# Swapping side chains in a minibinder for a thioredoxin domain

The target is a thioredoxin domain-containing protein from Alphaproteobacteria.

Target sequence: MGSEIARLLLIGGAMTIVTACDGGDKGNTPAPQASAMYGAASAATTSAAINSIDRSFAGTPAPAVAFERKPGAKTSMAAFRGKRVLVNLWATWCAPCIAEMPALDTLAAARAGKLVILPISQDMEGWQAVNGFFKPGKFKTLQPMLDQPGSYAEALKARGLPISVLYDEKGREVWRVAGTLKWNSPEVMAALG

Starting binder: RLLSEEESRELFREEMREFSRNYYFELGDYREMYRIAKRNAGKMTYDEFKELFEEFLDRILGR

This is the structural model for those sequences.
């Protein structure tokens, strides 16, 4: 499946996107090495397909690496012990990340008090990029955070975006997803606990 | 003729976003491309910057 899109992305931008598609049903494969995002780990089991829940890392502690909760202010997953947390790694340049953000905001509002959602940006441009997307009033509940230059993602061994990881109240992974989910579906709501 | 630093950053964001629509972009590749783009921001024409992107994309796509 590689993708013919890369060759076309320079045509004024218009058509580079069409190949490969979207409509949300991409789970292909045979080209695991070509699309190789989660190389060995993702291929190790059922090839934890992009866009589906992967429980094979259950029990893994959240990285103890700091990230910023606002410019100049550090925090870490330790500050959220006692809470169920969904970490979402995203970036302003990541089109599918952006596309799912409204659903995550709705989910955060619906599960307030039961689930904390942390959208942690991977933008190397930092808060300039994050604040350009998270303008005041754009989202009801989500508050962005920043992992610059990316130490949290490296400690998590995240290969690409988006990736979301659900942690229990002791900071242990329950499951993760490489790619997106239909966050408002009954199946995902049940999986969030 | 040279792009300004801000024009270079805008072009980088546009190219990355367009590519990410159809490719699950690895973070290591993004970070490498960002460093290259930042080093050249304000120092290239539009065509030179686009060529820089094309060469990088060819490499990560396994040419």
């Amino acid at each position: 499946m590689g993708s013919e899109i890369a060759r076309l992305l320079l045509i004024g931008g218009a058509m580079t996107i069409v190949t490969a598609c979207d409509g949300g049903d991409k789970g292909n494969t045979p080209a695991p090495q070509a699309s190789a995002m989660y190389g060995a780990a993702s291929a190790a089991t059922t090839s934890a397909a992009i866009n589906s829940i992967d429980r094979s890392f259950a029990g893994t502690p959240a990285p103890a690496v700091a990230f910023e909760r606002k410019p100049g202010a550090k925090t870490s997953m330790a500050a959220f012990r006692g809470k169920r947390v969904l970490v979402n790694l995203w970036a302003t340049w990541c089109a599918p990340c952006i596309a799912e953000m409204p659903a995550l905001d709705t989910l955060a509002a619906a599960r307030a008090g039961k689930l904390v959602i942390l959208p942690i940006s991977q933008d190397m441009e930092g808060w300039q990029a994050v604040n350009g997307f998270f303008k005041p009033g754009k989202f009801k509940t989500l508050q962005p955070m920043l992992d610059q230059p990316g130490s949290y993602a490296e400690a998590l061994k995240a290969r690409g975006l988006p990736i979301s990881v659900l942690y229990d109240e002791k900071g242990r992974e329950v499951w993760r997803v490489a790619g997106t989910l239909k966050w408002n579906s009954p199946e995902v709501m049940a999986a969030l606990g | 003729r040279l792009l300004s630093e801000e024009e270079s950053r805008e072009l980088f964001r546009e190219e990355m976003r367009e590519f990410s629509r159809n490719y699950y972009f690895e973070l290591g590749d993004y970070r490498e491309m960002y460093r290259i783009a930042k080093r050249n921001a304000g120092k290239m024409t539009y065509d030179e910057f686009k060529e820089l992107f094309e060469e990088f994309l060819d490499r990560i796509l396994g040419r």

Nobody has measured binding here, so every structure and outcome below is a computer prediction.

## 1. Positions 16, 18, 26 and 34

Problem: What happens if the binder changes methionine 16 to glutamine, glutamate 18 to lysine, glutamate 26 to arginine and tyrosine 34 to leucine?

Solution: The variant ranks far worse than the start, with no reliable placement on the target. Binder Met16 originally rests against target Trp93, and Tyr34 against target Met124 and Glu125. Polar glutamine and smaller leucine may cover these surfaces poorly, though no swap is tested alone.

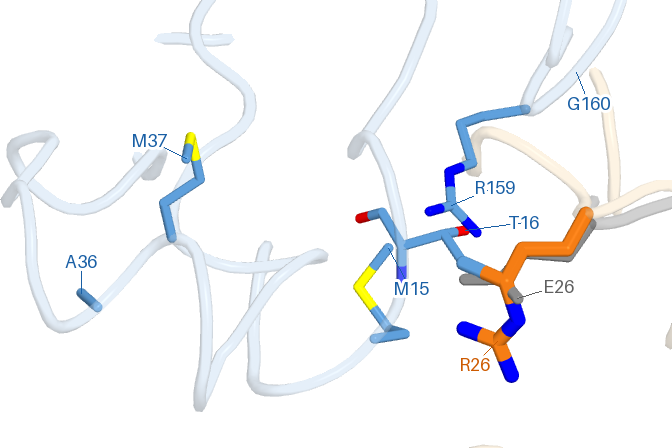
Glutamate 26 to arginine, with the old side chain gray, the new one orange and target residues, including Met37, Arg159 and Gly160, blue. Each close-up shows one of several predicted models, with close polar atoms joined by dashes; the description keeps to bonds found in a majority of the models.

## 2. Positions 24, 26, 31 and 34

Problem: How about tyrosine 24 to methionine, glutamate 26 to tyrosine, arginine 31 to asparagine and tyrosine 34 to isoleucine?

Solution: The predicted loss is large, and the binding geometry uncertain. In the starting binder, Tyr24 hydrogen-bonds to the target backbone at Gly160 and Pro162, while Arg31 forms a salt bridge with target Glu154. Neutral asparagine cannot preserve that bridge, one of several possible costs.

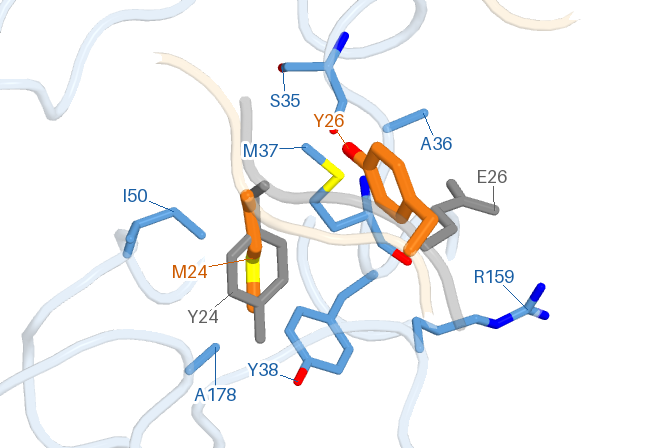
Tyrosine 24 to methionine and glutamate 26 to tyrosine, overlaid on the earlier pose, with target Tyr38, Ile50 and Arg159.

## 3. Positions 18, 24, 34 and 35

Problem: What follows from glutamate 18 to serine, tyrosine 24 to asparagine, tyrosine 34 to arginine and arginine 35 to isoleucine?

Solution: This is a far poorer predicted binder. Arg34 gains a salt bridge to target Glu125, but Asn24 keeps none of the tyrosine's contacts. The binder shifts, and target Trp93 loses both its packing with Phe25 and its hydrogen bond with Tyr30, which may outweigh the new bridge.

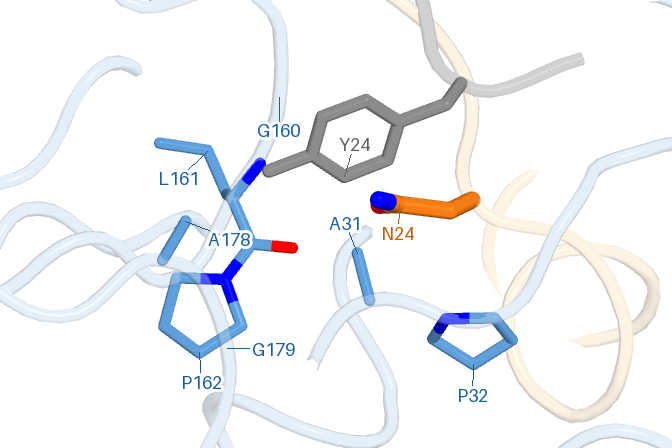
Tyrosine 24 to asparagine, with target Gly160, Leu161 and Pro162.

## 4. Positions 6, 17, 21 and 30

Problem: How does the binder fare with glutamate 6 to histidine, arginine 17 to leucine, arginine 21 to phenylalanine and tyrosine 30 to phenylalanine?

Solution: It ranks far worse and finds no convincing fit. Binder Tyr30 normally hydrogen-bonds to target Trp93 and the Met124 backbone, and Arg17 to the backbone of target Thr92. Phenylalanine and leucine side chains cannot make such bonds, a plausible cause.

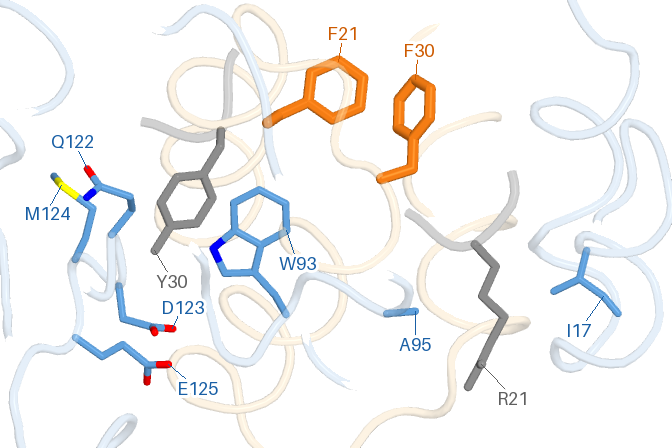
Tyrosine 30 and arginine 21, each to phenylalanine, overlaid on the earlier pose, with target Trp93, Ala95 and Met124.

## 5. Positions 25 and 26

Problem: What do phenylalanine 25 to isoleucine and glutamate 26 to proline do in the loop between the binder's first two helices?

Solution: They bring a predicted gain, and this variant replaces the start as the incumbent. Ile25 still meets target Trp93, while Pro26 only grazes target Arg159. As the binder moves, its Leu27 picks up target Gly160, though Tyr24 loses target Ile50 and the Pro162 bond. Proline may stiffen the loop favorably, but the two effects cannot be separated.

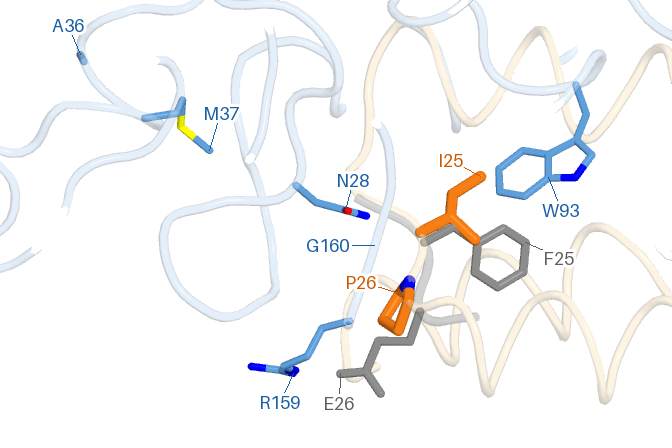
Phenylalanine 25 to isoleucine and glutamate 26 to proline, with target Trp93, Arg159 and Gly160.

## 6. Positions 3, 17, 23 and 46

Problem: Where do leucine 3 to alanine, arginine 17 to histidine, tyrosine 23 to serine and tyrosine 46 to leucine lead?

Solution: Together they are expected to hurt. Only position 17 contacts the target steadily. Histidine stays against target Trp93 and adds a backbone bond there, but drops the bond to Thr92, perhaps for lack of arginine's reach.

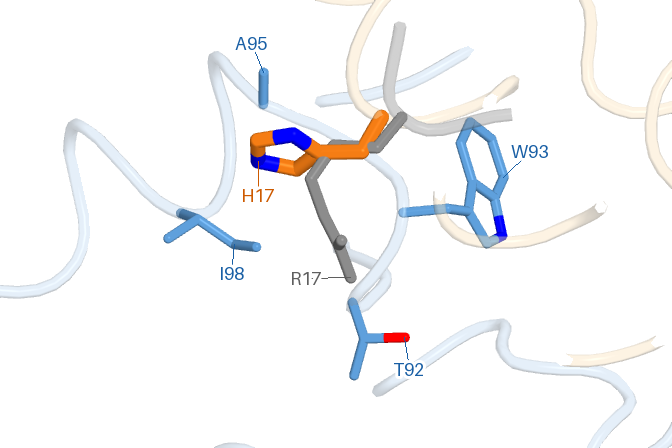
Arginine 17 to histidine, with target Thr92, Trp93 and Ala95.

## 7. Positions 24 and 31

Problem: What comes of tyrosine 24 to valine with arginine 31 to tyrosine?

Solution: The ranking is about level, so the incumbent stays. Binder Val24 trades target Gly160 for packing and a backbone bond with Met37. Tyr31 still meets target Met124 but gives up the Glu154 salt bridge and Pro149 hydrogen bond. Those may be dispensable, or the new loop contacts may compensate.

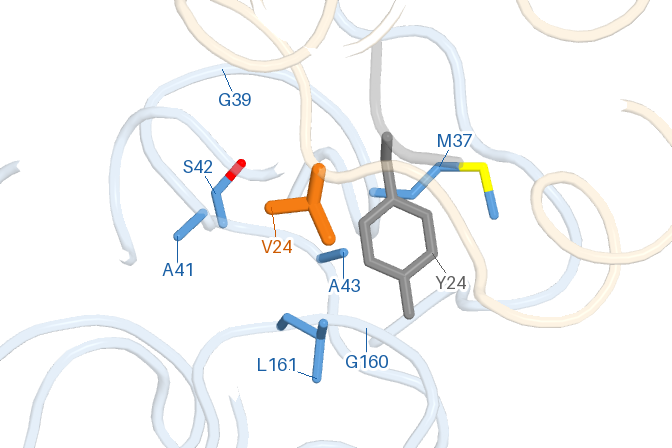
Tyrosine 24 to valine, with target Met37, Gly160 and Leu161.

## 8. Positions 21, 24, 25 and 54

Problem: How do arginine 21 to valine, tyrosine 24 to phenylalanine, isoleucine 25 to phenylalanine and glutamate 54 to leucine compare?

Solution: The variant ranks worse than the incumbent. Binder Phe24 lies against target Gly160, Leu161 and Ala178 without tyrosine's hydrogen bond, and short Val21 hardly reaches target Ala95. Either change could contribute.

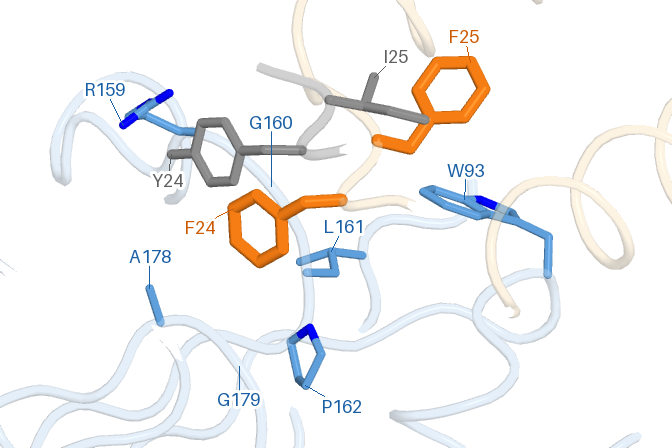
Tyrosine 24 and isoleucine 25, each to phenylalanine, with target Trp93, Gly160 and Leu161.

## 9. Positions 19, 21, 23 and 57

Problem: What about phenylalanine 19 to isoleucine, arginine 21 to alanine, tyrosine 23 to arginine and leucine 57 to arginine?

Solution: The result is a predicted loss. Ala21 largely lets go of target Ala95, and binder Ser20 slips off target Cys94. The other swaps lack steady target contacts, although replacing hydrophobic Phe19 and Leu57 might disturb the binder's own fold.

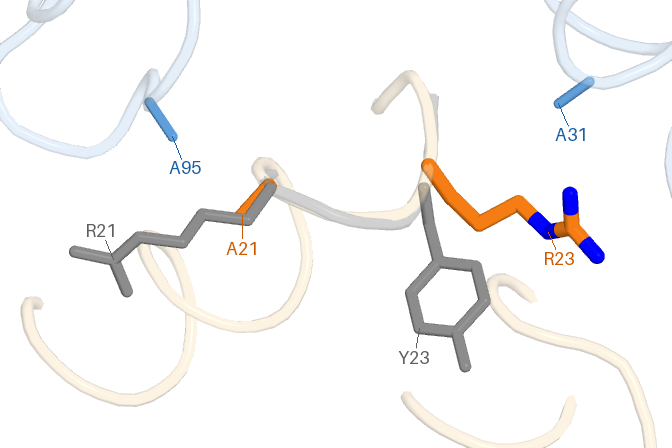
Tyrosine 23 to arginine and arginine 21 to alanine, with target Ala31 and Ala95 and the old binder overlaid on the new pose.

## 10. Positions 13, 18, 30 and 46

Problem: What is the effect of arginine 13 to tyrosine, glutamate 18 to lysine, tyrosine 30 to glutamine and tyrosine 46 to leucine?

Solution: These are expected to hurt badly, and no dependable complex emerges. The binder gives up Arg13, which pairs with target Glu125, and the Tyr30 ring, which covers target Trp93 and Met124. Both are likely suspects.

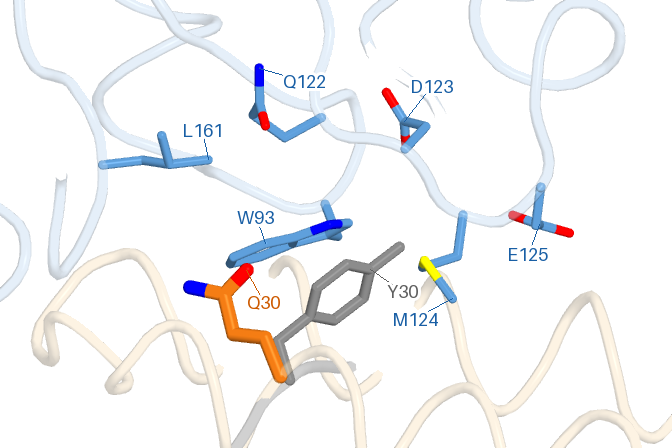
Tyrosine 30 to glutamine, overlaid on the earlier pose, with target Trp93 and Met124.

## 11. Positions 7, 25, 34 and 63

Problem: How do glutamate 7 to tryptophan, isoleucine 25 to glycine, tyrosine 34 to alanine and arginine 63 to lysine play out?

Solution: They make a much poorer predicted binder that cannot be placed with confidence. Glycine and alanine remove the bulk that meets target Trp93 and Met124, respectively, and glycine may also loosen the loop.

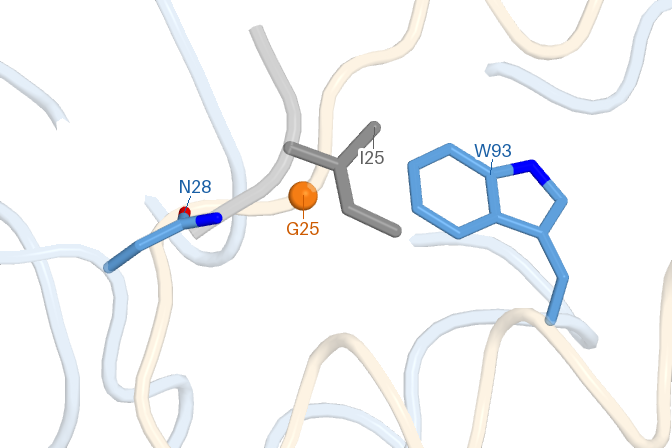
Isoleucine 25 to glycine, overlaid on the earlier pose, with target Asn28 and Trp93.

## 12. Positions 9, 24, 34 and 55

Problem: What results from arginine 9 to leucine, tyrosine 24 to proline, tyrosine 34 to phenylalanine and glutamate 55 to aspartate?

Solution: This variant ranks better and becomes the incumbent. Binder Phe34 keeps the packing against target Met124 and Glu125, suggesting that the ring suffices without a hydroxyl. Position 24 moves from target Gly160 to Met37, and binder Arg17 now reaches target Ile98. A stiffer loop may contribute, but no single swap can take the credit.

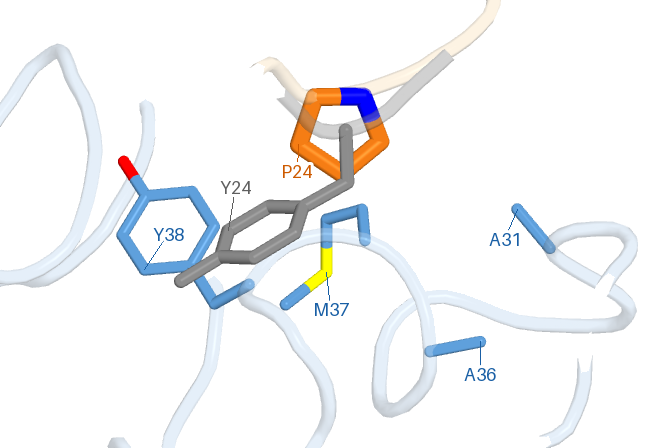
Tyrosine 24 to proline, with target Met37 and Tyr38 and the old binder overlaid on the new pose.

## 13. Positions 16, 20, 28 and 58

Problem: What happens with methionine 16 to leucine, serine 20 to threonine, glycine 28 to glutamate and aspartate 58 to arginine?

Solution: A predicted gain makes this the new incumbent. Binder Leu16 stays on target Trp93, and Thr20 adds packing there while keeping serine's bonds to the Trp93 and Ala95 backbone. Glu28 has no steady target contact but may suit its helix better than glycine. These changes could offset binder Ile25 leaving Trp93 and Arg31 losing its bond to target Pro149.

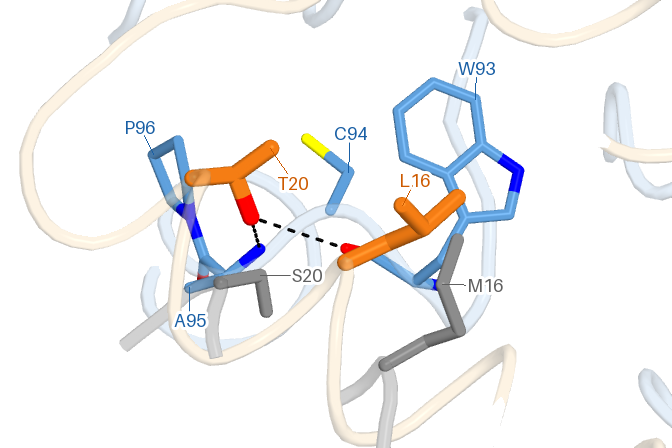
Serine 20 to threonine and methionine 16 to leucine, with target Trp93, Cys94 and Ala95.

## 14. Positions 35 and 54

Problem: How does the binder respond to arginine 35 to histidine and glutamate 54 to arginine?

Solution: The prediction is essentially unchanged, and the incumbent stays. Either side chain at 35 merely brushes target Met124, and 54 lies off the interface. Binder Pro26 gains contact with target Met37, without evident benefit.

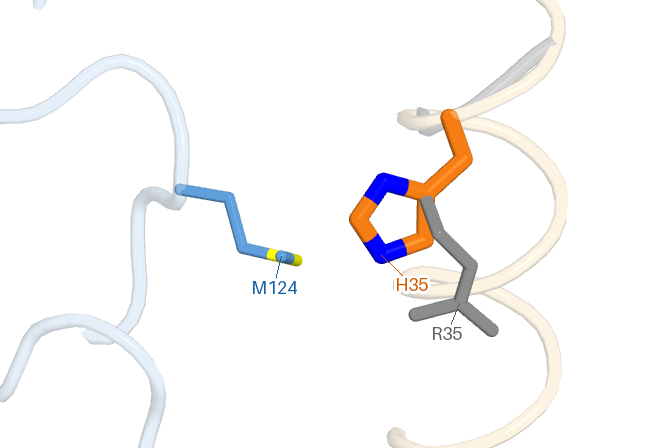
Arginine 35 to histidine, with target Met124 and the old binder overlaid on the new pose.

## 15. Positions 6 and 21

Problem: What do glutamate 6 to arginine and arginine 21 to lysine do in the binder's first helix?

Solution: They rank about the same and are not kept. Position 6 still only skims target Gln128. Lys21 preserves the packing with target Ala95, consistent with length mattering more than arginine itself.

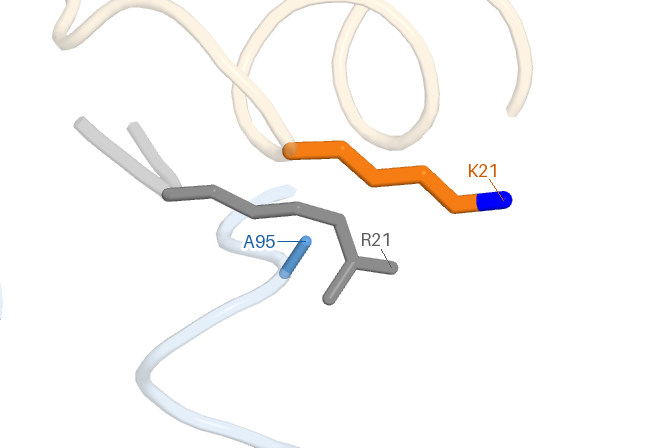
Arginine 21 to lysine, with target Ala95.

## What this target wants

The best design is variant 13, which also carries the swaps of variants 5 and 12 and ranks far better than the start.

Final binder: RLLSEEESLELFREELREFTRNYPIPLEDYREMFRIAKRNAGKMTYDEFKELFEDFLRRILGR

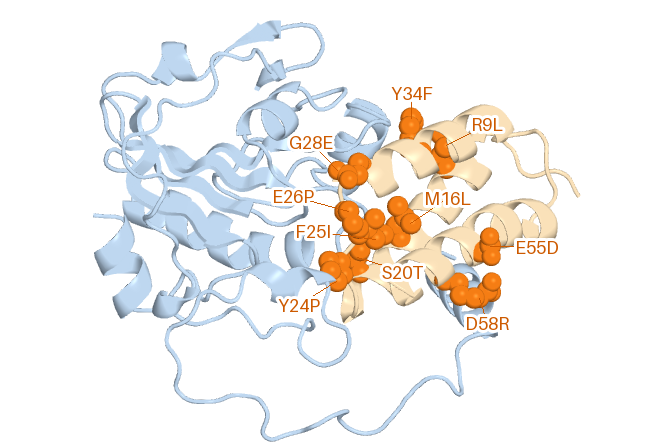
The final complex, with the target pale blue, the binder pale orange and side chains that differ from the start as orange spheres.

The predictions favor surrounding target Trp93 with packing and hydrogen bonds. The binder's first helix supplies hydrophobic Leu16, hydroxyl-bearing Thr20 and long Arg17, which also bonds to the target's Thr92 backbone. On either side, positive Arg13 pairs with target Glu125, and arginine or lysine at 21 reaches target Ala95.

In the second helix, Leu27 fits against target Trp93, Ala158 and Leu161 and makes a backbone bond with Arg159. Binder Tyr30 links target Trp93 and Met124 using both ring and hydroxyl, while an aromatic residue at 34 covers Met124 and Glu125. The salt bridge from binder Arg31 appears more negotiable. In the loop, prolines at 24 and 26 finish against target Tyr38.

Although these lessons come from combined swaps, the predictions argue against replacing binder Tyr30 or Arg17, removing the ring at 34, putting a small residue at 21 or placing glycine at 25.